Scientist: What surface does this minibinder cover on its target, an ASCH domain-containing protein from Actinomycetes?

The target sequence: MRAACSHARRSYDRHMTTTPEPDLPPVEFAFPGPLRDQLVAAIASGEKTSTSSLLIQYDADDEELPVVGSRGSVIDSDGRPVLVVETTYVEVARLADVPLAHAVDEGEGFTTVAEWRAGHEGFWGSAEVLAELPDGFALDDDTEIVLERFRVVDGRA

The starting binder, 92 residues long: LEGLSPKEREKEIRYMKEKKQLLLMHEAYLDLAEENQKEQGGKPLSPEMVEVVEQLHEIYEKLVASGGKMTDEIHAAFIPVLKEVRRMNKRV

The predicted pose of the binder on its target:
Amino acid sequence: MRAACSHARRSYDRHMTTTPEPDLPPVEFAFPGPLRDQLVAAIASGEKTSTSSLLIQYDADDEELPVVGSRGSVIDSDGRPVLVVETTYVEVARLADVPLAHAVDEGEGFTTVAEWRAGHEGFWGSAEVLAELPDGFALDDDTEIVLERFRVVDGRA
Amino acid sequence: LEGLSPKEREKEIRYMKEKKQLLLMHEAYLDLAEENQKEQGGKPLSPEMVEVVEQLHEIYEKLVASGGKMTDEIHAAFIPVLKEVRRMNKRV
Repeated sequence: MRAACSHARRSYDRHMTTTPEPDLPPVEFAFPGPLRDQLVAAIASGEKTSTSSLLIQYDADDEELPVVGSRGSVIDSDGRPVLVVETTYVEVARLADVPLAHAVDEGEGFTTVAEWRAGHEGFWGSAEVLAELPDGFALDDDTEIVLERFRVVDGRA
Repeated sequence: LEGLSPKEREKEIRYMKEKKQLLLMHEAYLDLAEENQKEQGGKPLSPEMVEVVEQLHEIYEKLVASGGKMTDEIHAAFIPVLKEVRRMNKRV
């Protein structure tokens, strides 16, 4: 209760005398820890501007796809909002059709689509990810992937 | 499912699916933790992933204690863990 009030006032006093930024929905990349730290650093540097999800992950939670123009607060491993990102592109594509530019822009060091696909198939096909997905899910060329791109918003345009 | 109201049938179906997910997730995350401990190819687990393993194990133990019945208490404990895992696995 008190933290929410402090958070709102503290966030905006130094930048301007104008309206504070609105509270934005959190955006989380991986579990807190070394991987999240790596991904958040890549976003901050501009190296990471894309991410991939399985369409079925949205369907499983009856969740709407990201909307171009929407904004979110990227959360660090300490649970703090550290960056604002704006969705700039959303496409549902077949796994077989993921473009090289998207794979490279994931900021994980992929230089080919094959590297990107092998890494993601390993992740999505792991027992721990499969366990949370609906029965009968299987990866193949026709698996639908949500391709999302975003940009860092500097707080002032 | 015969003899149940539509609402009761819906809940039973939901709990059957959740029980299967709980069992699969418990086994998968426990296996991941054991692989990590063996030092032969385990990936480092974050403290938060360790916490997920512990939470799933506690919930699994409640399921065993109930004789394999998915109760409202077990459901209420499991759903937040499921949602947390789904959120963390959505974007990398």

Colleague: It covers a patch of loops, helices and strands where aromatic side chains lie among many acidic ones. Every structure and change in binding here is a model's prediction, not a measurement.

Scientist: What do V85→R and R91→A do?

Colleague: Binder V85, in helix 3, touches target E132. R91, in the binder's tail, lies against target V27, F29 and T51 and forms a salt bridge with E148. The mutant ranks far worse. R85 pairs with target E28, while A91 keeps only F29 and a backbone hydrogen bond to A30. Losing the long side chain may be costly, though neither substitution is isolated.

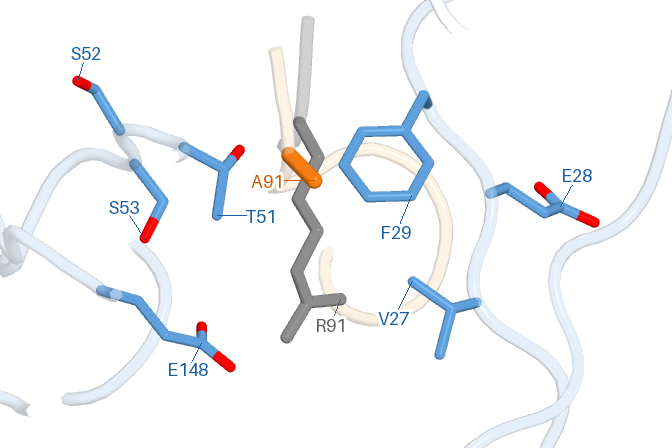
R91→A near target V27, F29 and E148, with the old side chain gray, the new orange and target residues blue. Here and below, any dashes link polar atoms that lie close in one sampled model; the discussion ignores those that don't recur across predictions.

Scientist: And M88→V with R91→D?

Colleague: Besides that same arginine, this replaces a helix 3 methionine resting on target F31 and P32. The predicted loss is large. No reliable pose emerges, but aspartate could be repelled by target E148.

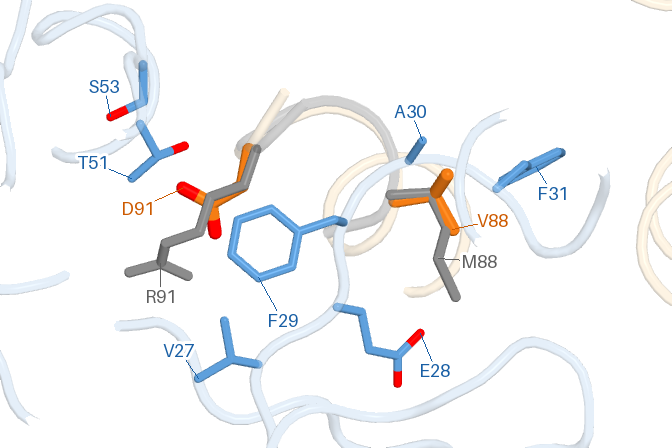
M88→V and R91→D near target E28, F29 and F31.

Scientist: What about Y29→K and V92→K?

Colleague: Binder Y29, in helix 1, touches target E128. The binder's last residue, V92, meets target F123, and its backbone bonds to K48 and T51. This mutant is predicted to bind far worse. Its placement is uncertain, though lysine may suit valine's aromatic surroundings poorly.

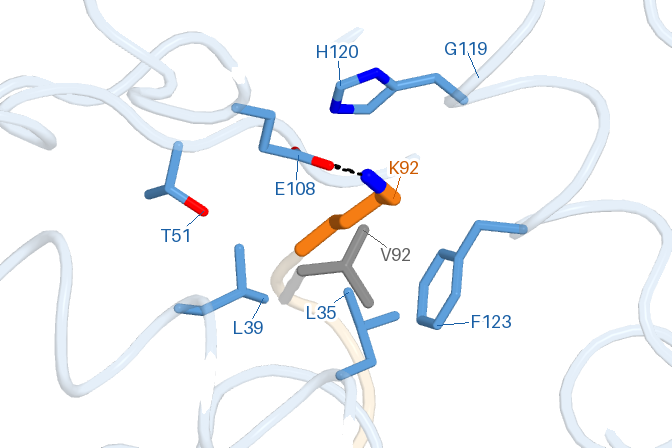
V92→K near target T51, H120 and F123.

Scientist: How do N89→S and K90→R fare?

Colleague: In helix 3, N89 touches target F123 and V129 and bonds to Q57 and E132. Binder K90 lies against target Y58 and pairs with E63. Predicted binding is about the same. S89 bonds to both of asparagine's partners and touches target F31, while R90 keeps lysine's contacts, so both seem adequate replacements.

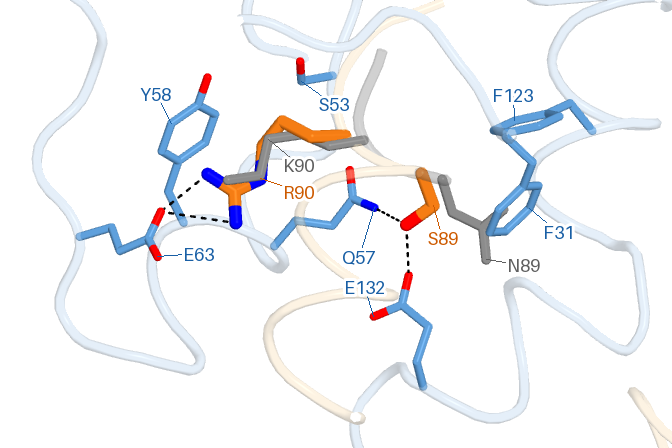
N89→S and K90→R near target Q57, Y58, E63 and E132.

Scientist: And K20→Q with R91→M?

Colleague: Both old residues form salt bridges, K20 from helix 1 to target D135 and R91 to target E148. The ranking hardly moves. Both bridges go, but M91 still contacts target V27, F29 and A30. That suggests packing by a long side chain matters more here than charge.

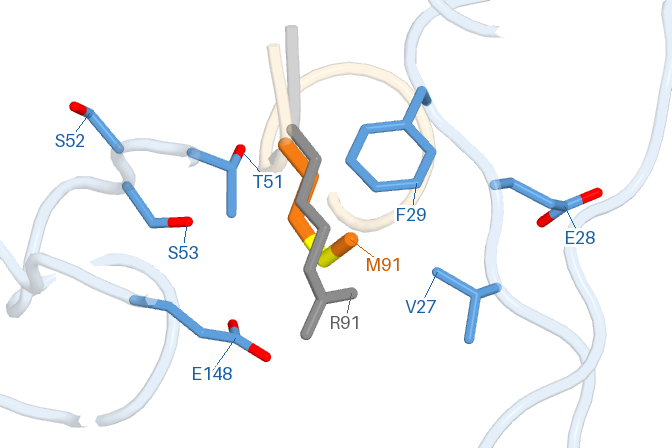
R91→M near target V27, F29 and E148.

Scientist: What of L82→I and R91→K?

Colleague: Binder L82, in helix 3, touches target E132, and R91 lies along target V27 and F29. The predicted effect is roughly neutral. I82 only grazes its partner, while K91 preserves most of arginine's contacts, including the salt bridge, which probably explains the tolerance.

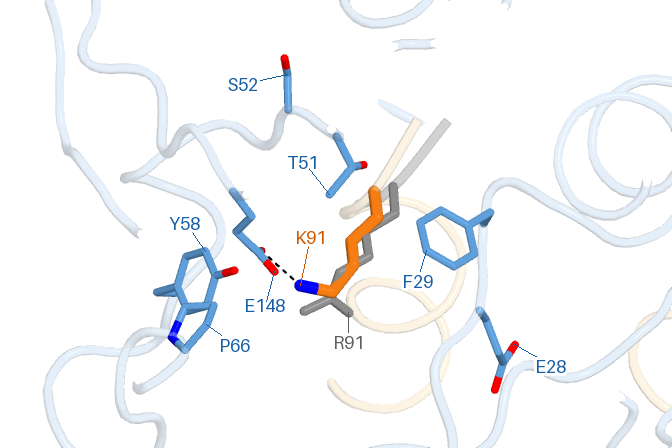
R91→K near target F29, T51 and E148.

Scientist: Suppose R91→K comes with V92→D?

Colleague: That also replaces the valine against target F123, and it is predicted to diminish binding sharply. There is no dependable pose. Since K91 is tolerated in the previous mutant, aspartate is the likelier cause, perhaps because it puts charge at a nonpolar contact.

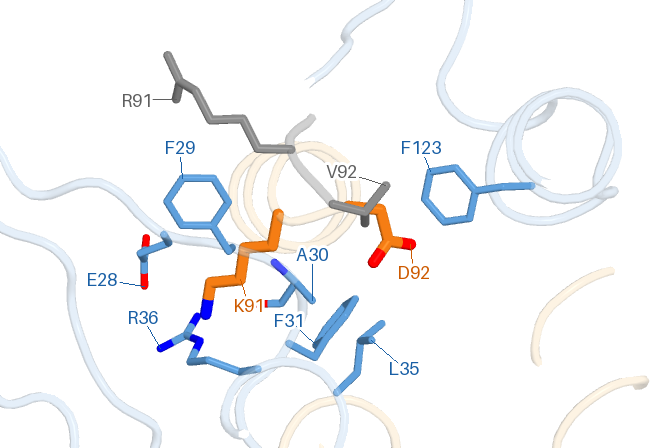
R91→K and V92→D, laid onto the earlier design's pose, near target F29, F31 and F123.

Scientist: And M25→L with K90→G?

Colleague: Binder M25, in helix 1, touches target A131, while K90 engages target S53, Y58 and E63. The mutant ranks far worse. L25 keeps its contact and adds target E132, but G90 scarcely reaches the surface, and binder N89 loses its bond to target Q57. Glycine removes packing and charge, and may loosen the helix end.

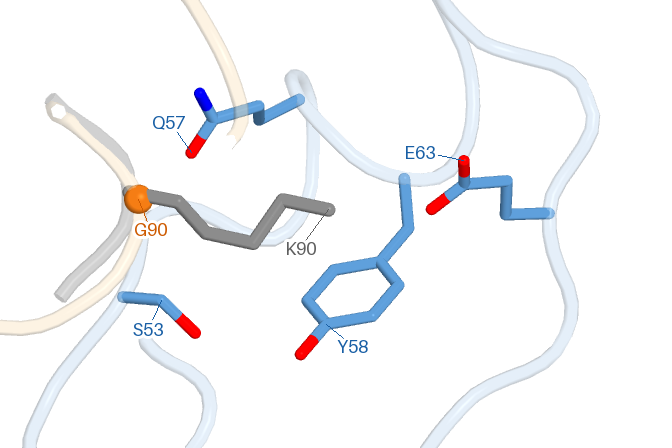
K90→G near target S53, Y58 and E63.

Scientist: What happens with R87→D and N89→S?

Colleague: Binder R87, in helix 3, pairs with target E28, and N89 bonds to target Q57 and E132. This is a predicted gain, and the mutant replaces the start as the working design. S89 bonds to those same partners and touches target F31 and F123. D87 sits near the like charges of target E28, D61 and E63, so the contacts don't readily explain the gain.

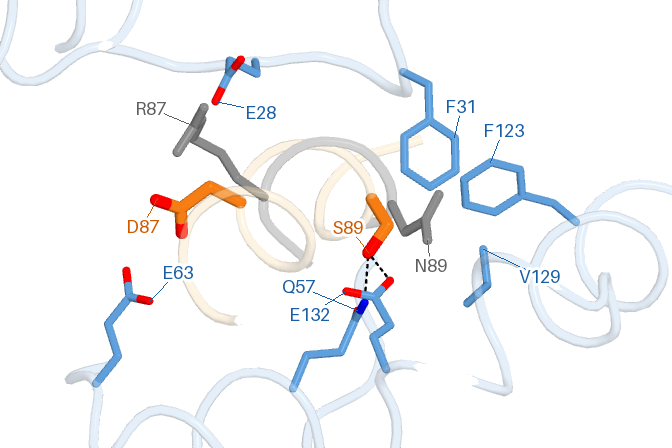
R87→D and N89→S near target E28, F31, Q57 and E132.

Scientist: From there, what do Y29→N and R86→F do?

Colleague: Binder Y29 now touches target F31 and E128. R86, in helix 3, pairs with target D61 and hydrogen-bonds with E132. The predicted effect is strongly negative. The binder shifts, N29 has no stable contact, and F86 lies against target F31. Losing arginine's polar links may release the helix, though losing tyrosine could contribute.

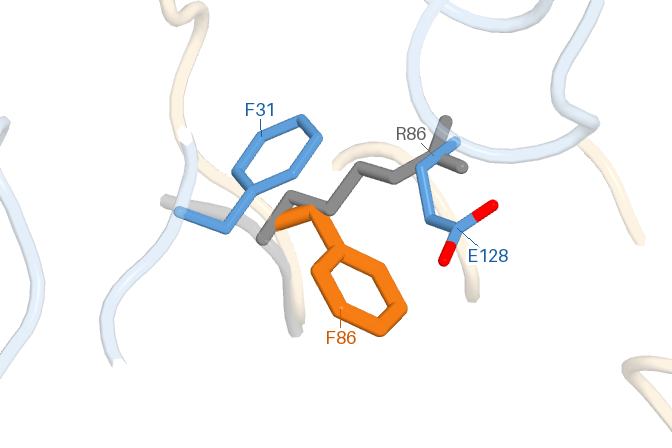
R86→F near target F31 and E128, with the old binder laid onto the new pose.

Scientist: And L32→F with S46→D?

Colleague: Binder L32, in helix 1, grazes target E128, and S46, in a loop, touches target P32. The mutant ranks about level with the working design. F32 meets target F31 and E128, and D46 bonds to the backbone of target G33. Repulsion from nearby target D78 may offset those additions.

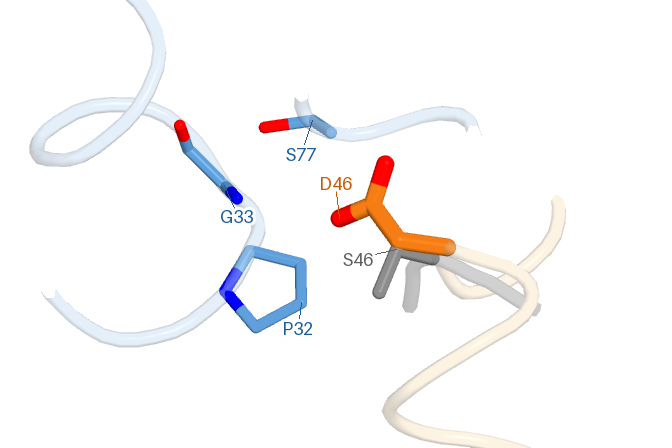
S46→D near target P32, G33 and S77.

Scientist: How about D87→Y and M88→F?

Colleague: Binder D87 faces acidic neighbours, while M88 covers target F31 and P32. The mutant is predicted to bind worse. Both rings touch target E28, Y87 bonds to the backbone of target P26, and F88 retains methionine's contacts. These added contacts leave the loss unexplained.

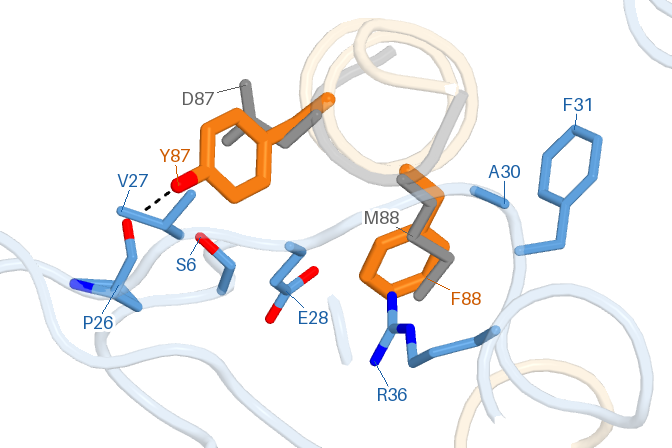
D87→Y and M88→F near target P26, E28 and F31.

Scientist: And K90→L with V92→A?

Colleague: Binder K90 contacts target Q57, Y58 and E63, and V92 sits against target H120 and F123. A large predicted loss follows, with no trustworthy pose. Removing the salt bridge, shrinking the terminal side chain, or both could be responsible.

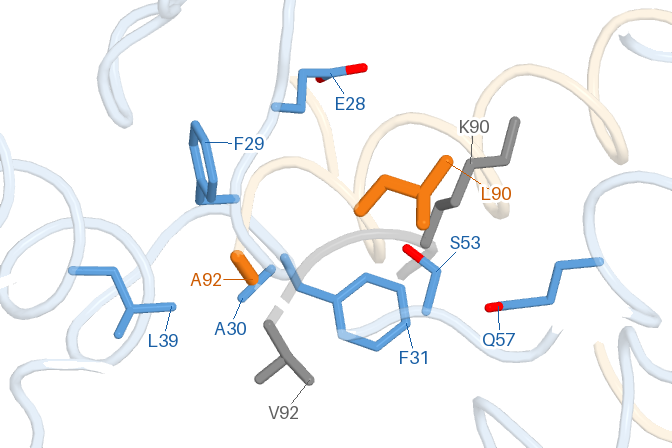
K90→L and V92→A, laid onto the earlier design's pose, near target F31, S53 and Q57.

Scientist: What do L24→V and R86→Q do?

Colleague: Binder L24, in helix 1, touches target A131, and R86 links target D61 and E132. The mutant ranks far worse. V24 keeps its contact, while Q86 touches both acids without the salt bridge or hydrogen bonds. Together with the phenylalanine mutant, this suggests arginine's polar interactions matter.

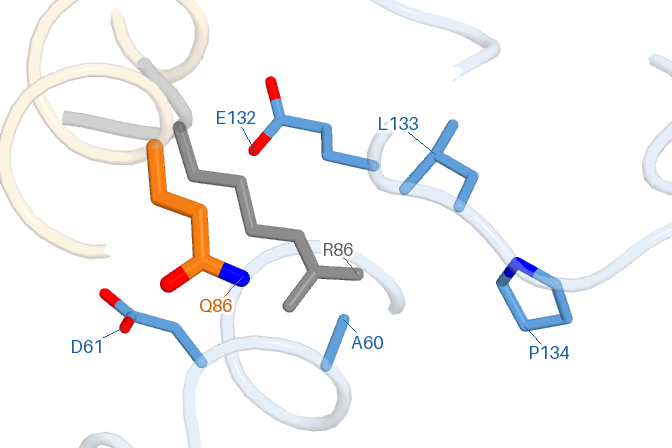
R86→Q near target A60, D61 and E132.

Scientist: And P47→I with S89→T?

Colleague: Binder P47, in helix 2, has no lasting target contact, and S89 bonds to target Q57 and E132. Predicted binding is essentially unchanged. I47 also stays clear, and T89 adds target V129 while keeping both bonds, presumably because it too carries a hydroxyl.

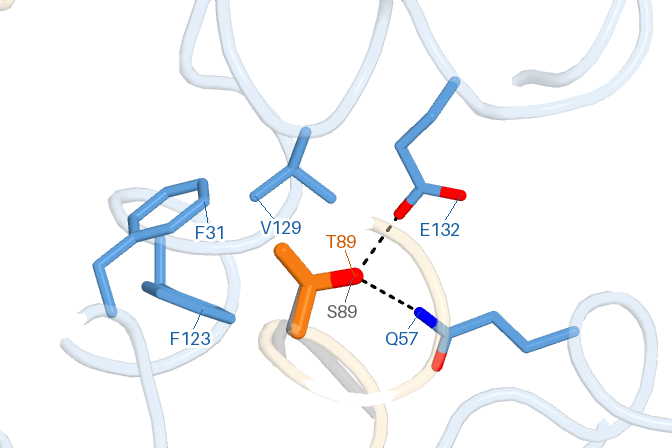
S89→T near target Q57, V129 and E132.

Scientist: What about E35→R and E48→Q?

Colleague: Binder E35, in helix 1, has no stable partner. E48, in helix 2, touches target P32 and pairs with R36, but lies near E28. The pair is predicted to boost binding and joins the working design. R35 forms a salt bridge with target E128, and Q48 hydrogen-bonds to target E28 and R36. Either may help by better matching this acidic surface.

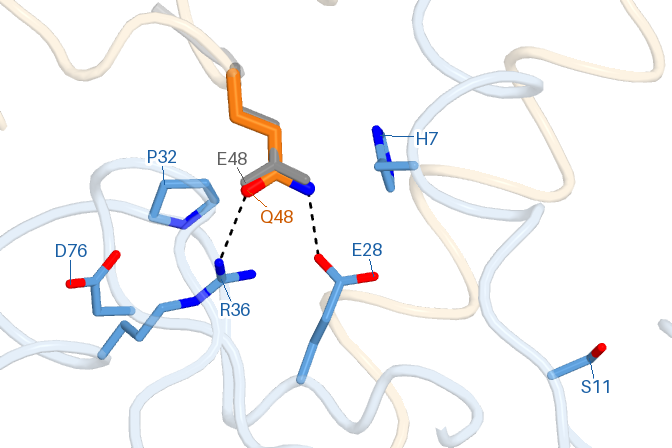
E48→Q near target E28, P32 and R36.

Scientist: And Y29→M with M49→L?

Colleague: Binder Y29 touches target F31 and E128, bonding to the latter's backbone, while M49, in helix 2, brushes target F31 and P32. The mutant ranks better and becomes the working design. M29 keeps target F31, and L49 only skims target P32. Binder V85 now reaches target F31, and binder S46 gains target P32 and S77. The neighbours may settle more snugly, but neither substitution can be credited alone.

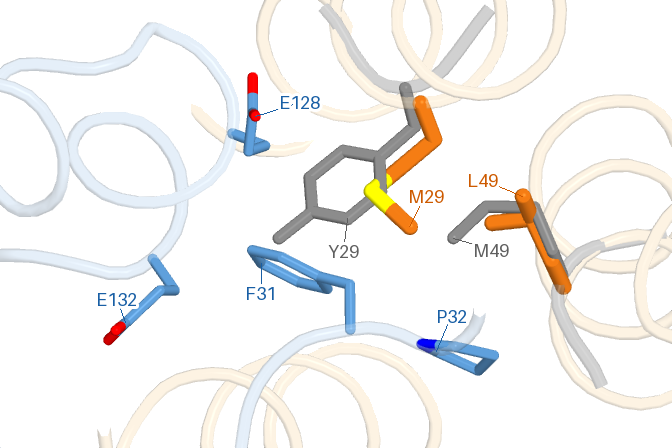
Y29→M and M49→L near target F31, P32 and E128.

Scientist: Which design ranks best overall?

Colleague: The one carrying Y29→M, E35→R, E48→Q, M49→L, R87→D and N89→S. It is predicted to bind far better than the start, with a confidently modelled interface.

Its sequence: LEGLSPKEREKEIRYMKEKKQLLLMHEAMLDLAERNQKEQGGKPLSPQLVEVVEQLHEIYEKLVASGGKMTDEIHAAFIPVLKEVRDMSKRV

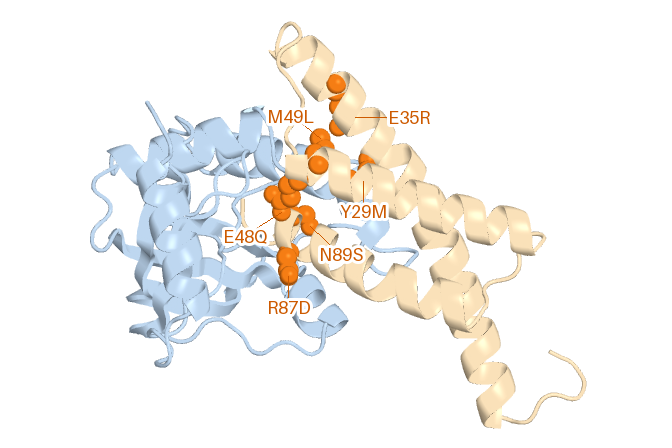
The final complex, with the target pale blue, the binder pale orange and side chains that differ from the start as orange spheres.

Scientist: So what does this target want from a binder?

Colleague: The predictions favor an interface carried by the end of helix 3 and the tail, although paired substitutions make each preference an inference. On the binder, they favor arginine at 86 and a positive side chain at 90, facing target D61 and E63. Methionine suits 88, and a small hydrogen-bonding residue suits 89. Position 91 accepts long side chains such as arginine, lysine or methionine, and 92 favors valine against target F123.

Farther out, they favor binder R35 with Q48 beside the target's acids, and M29 with L49 around target F31 and P32. They argue against neutral replacements at 86 or 90, a short or acidic residue at 91, a charged or smaller one at 92, and aromatic rings at both 87 and 88.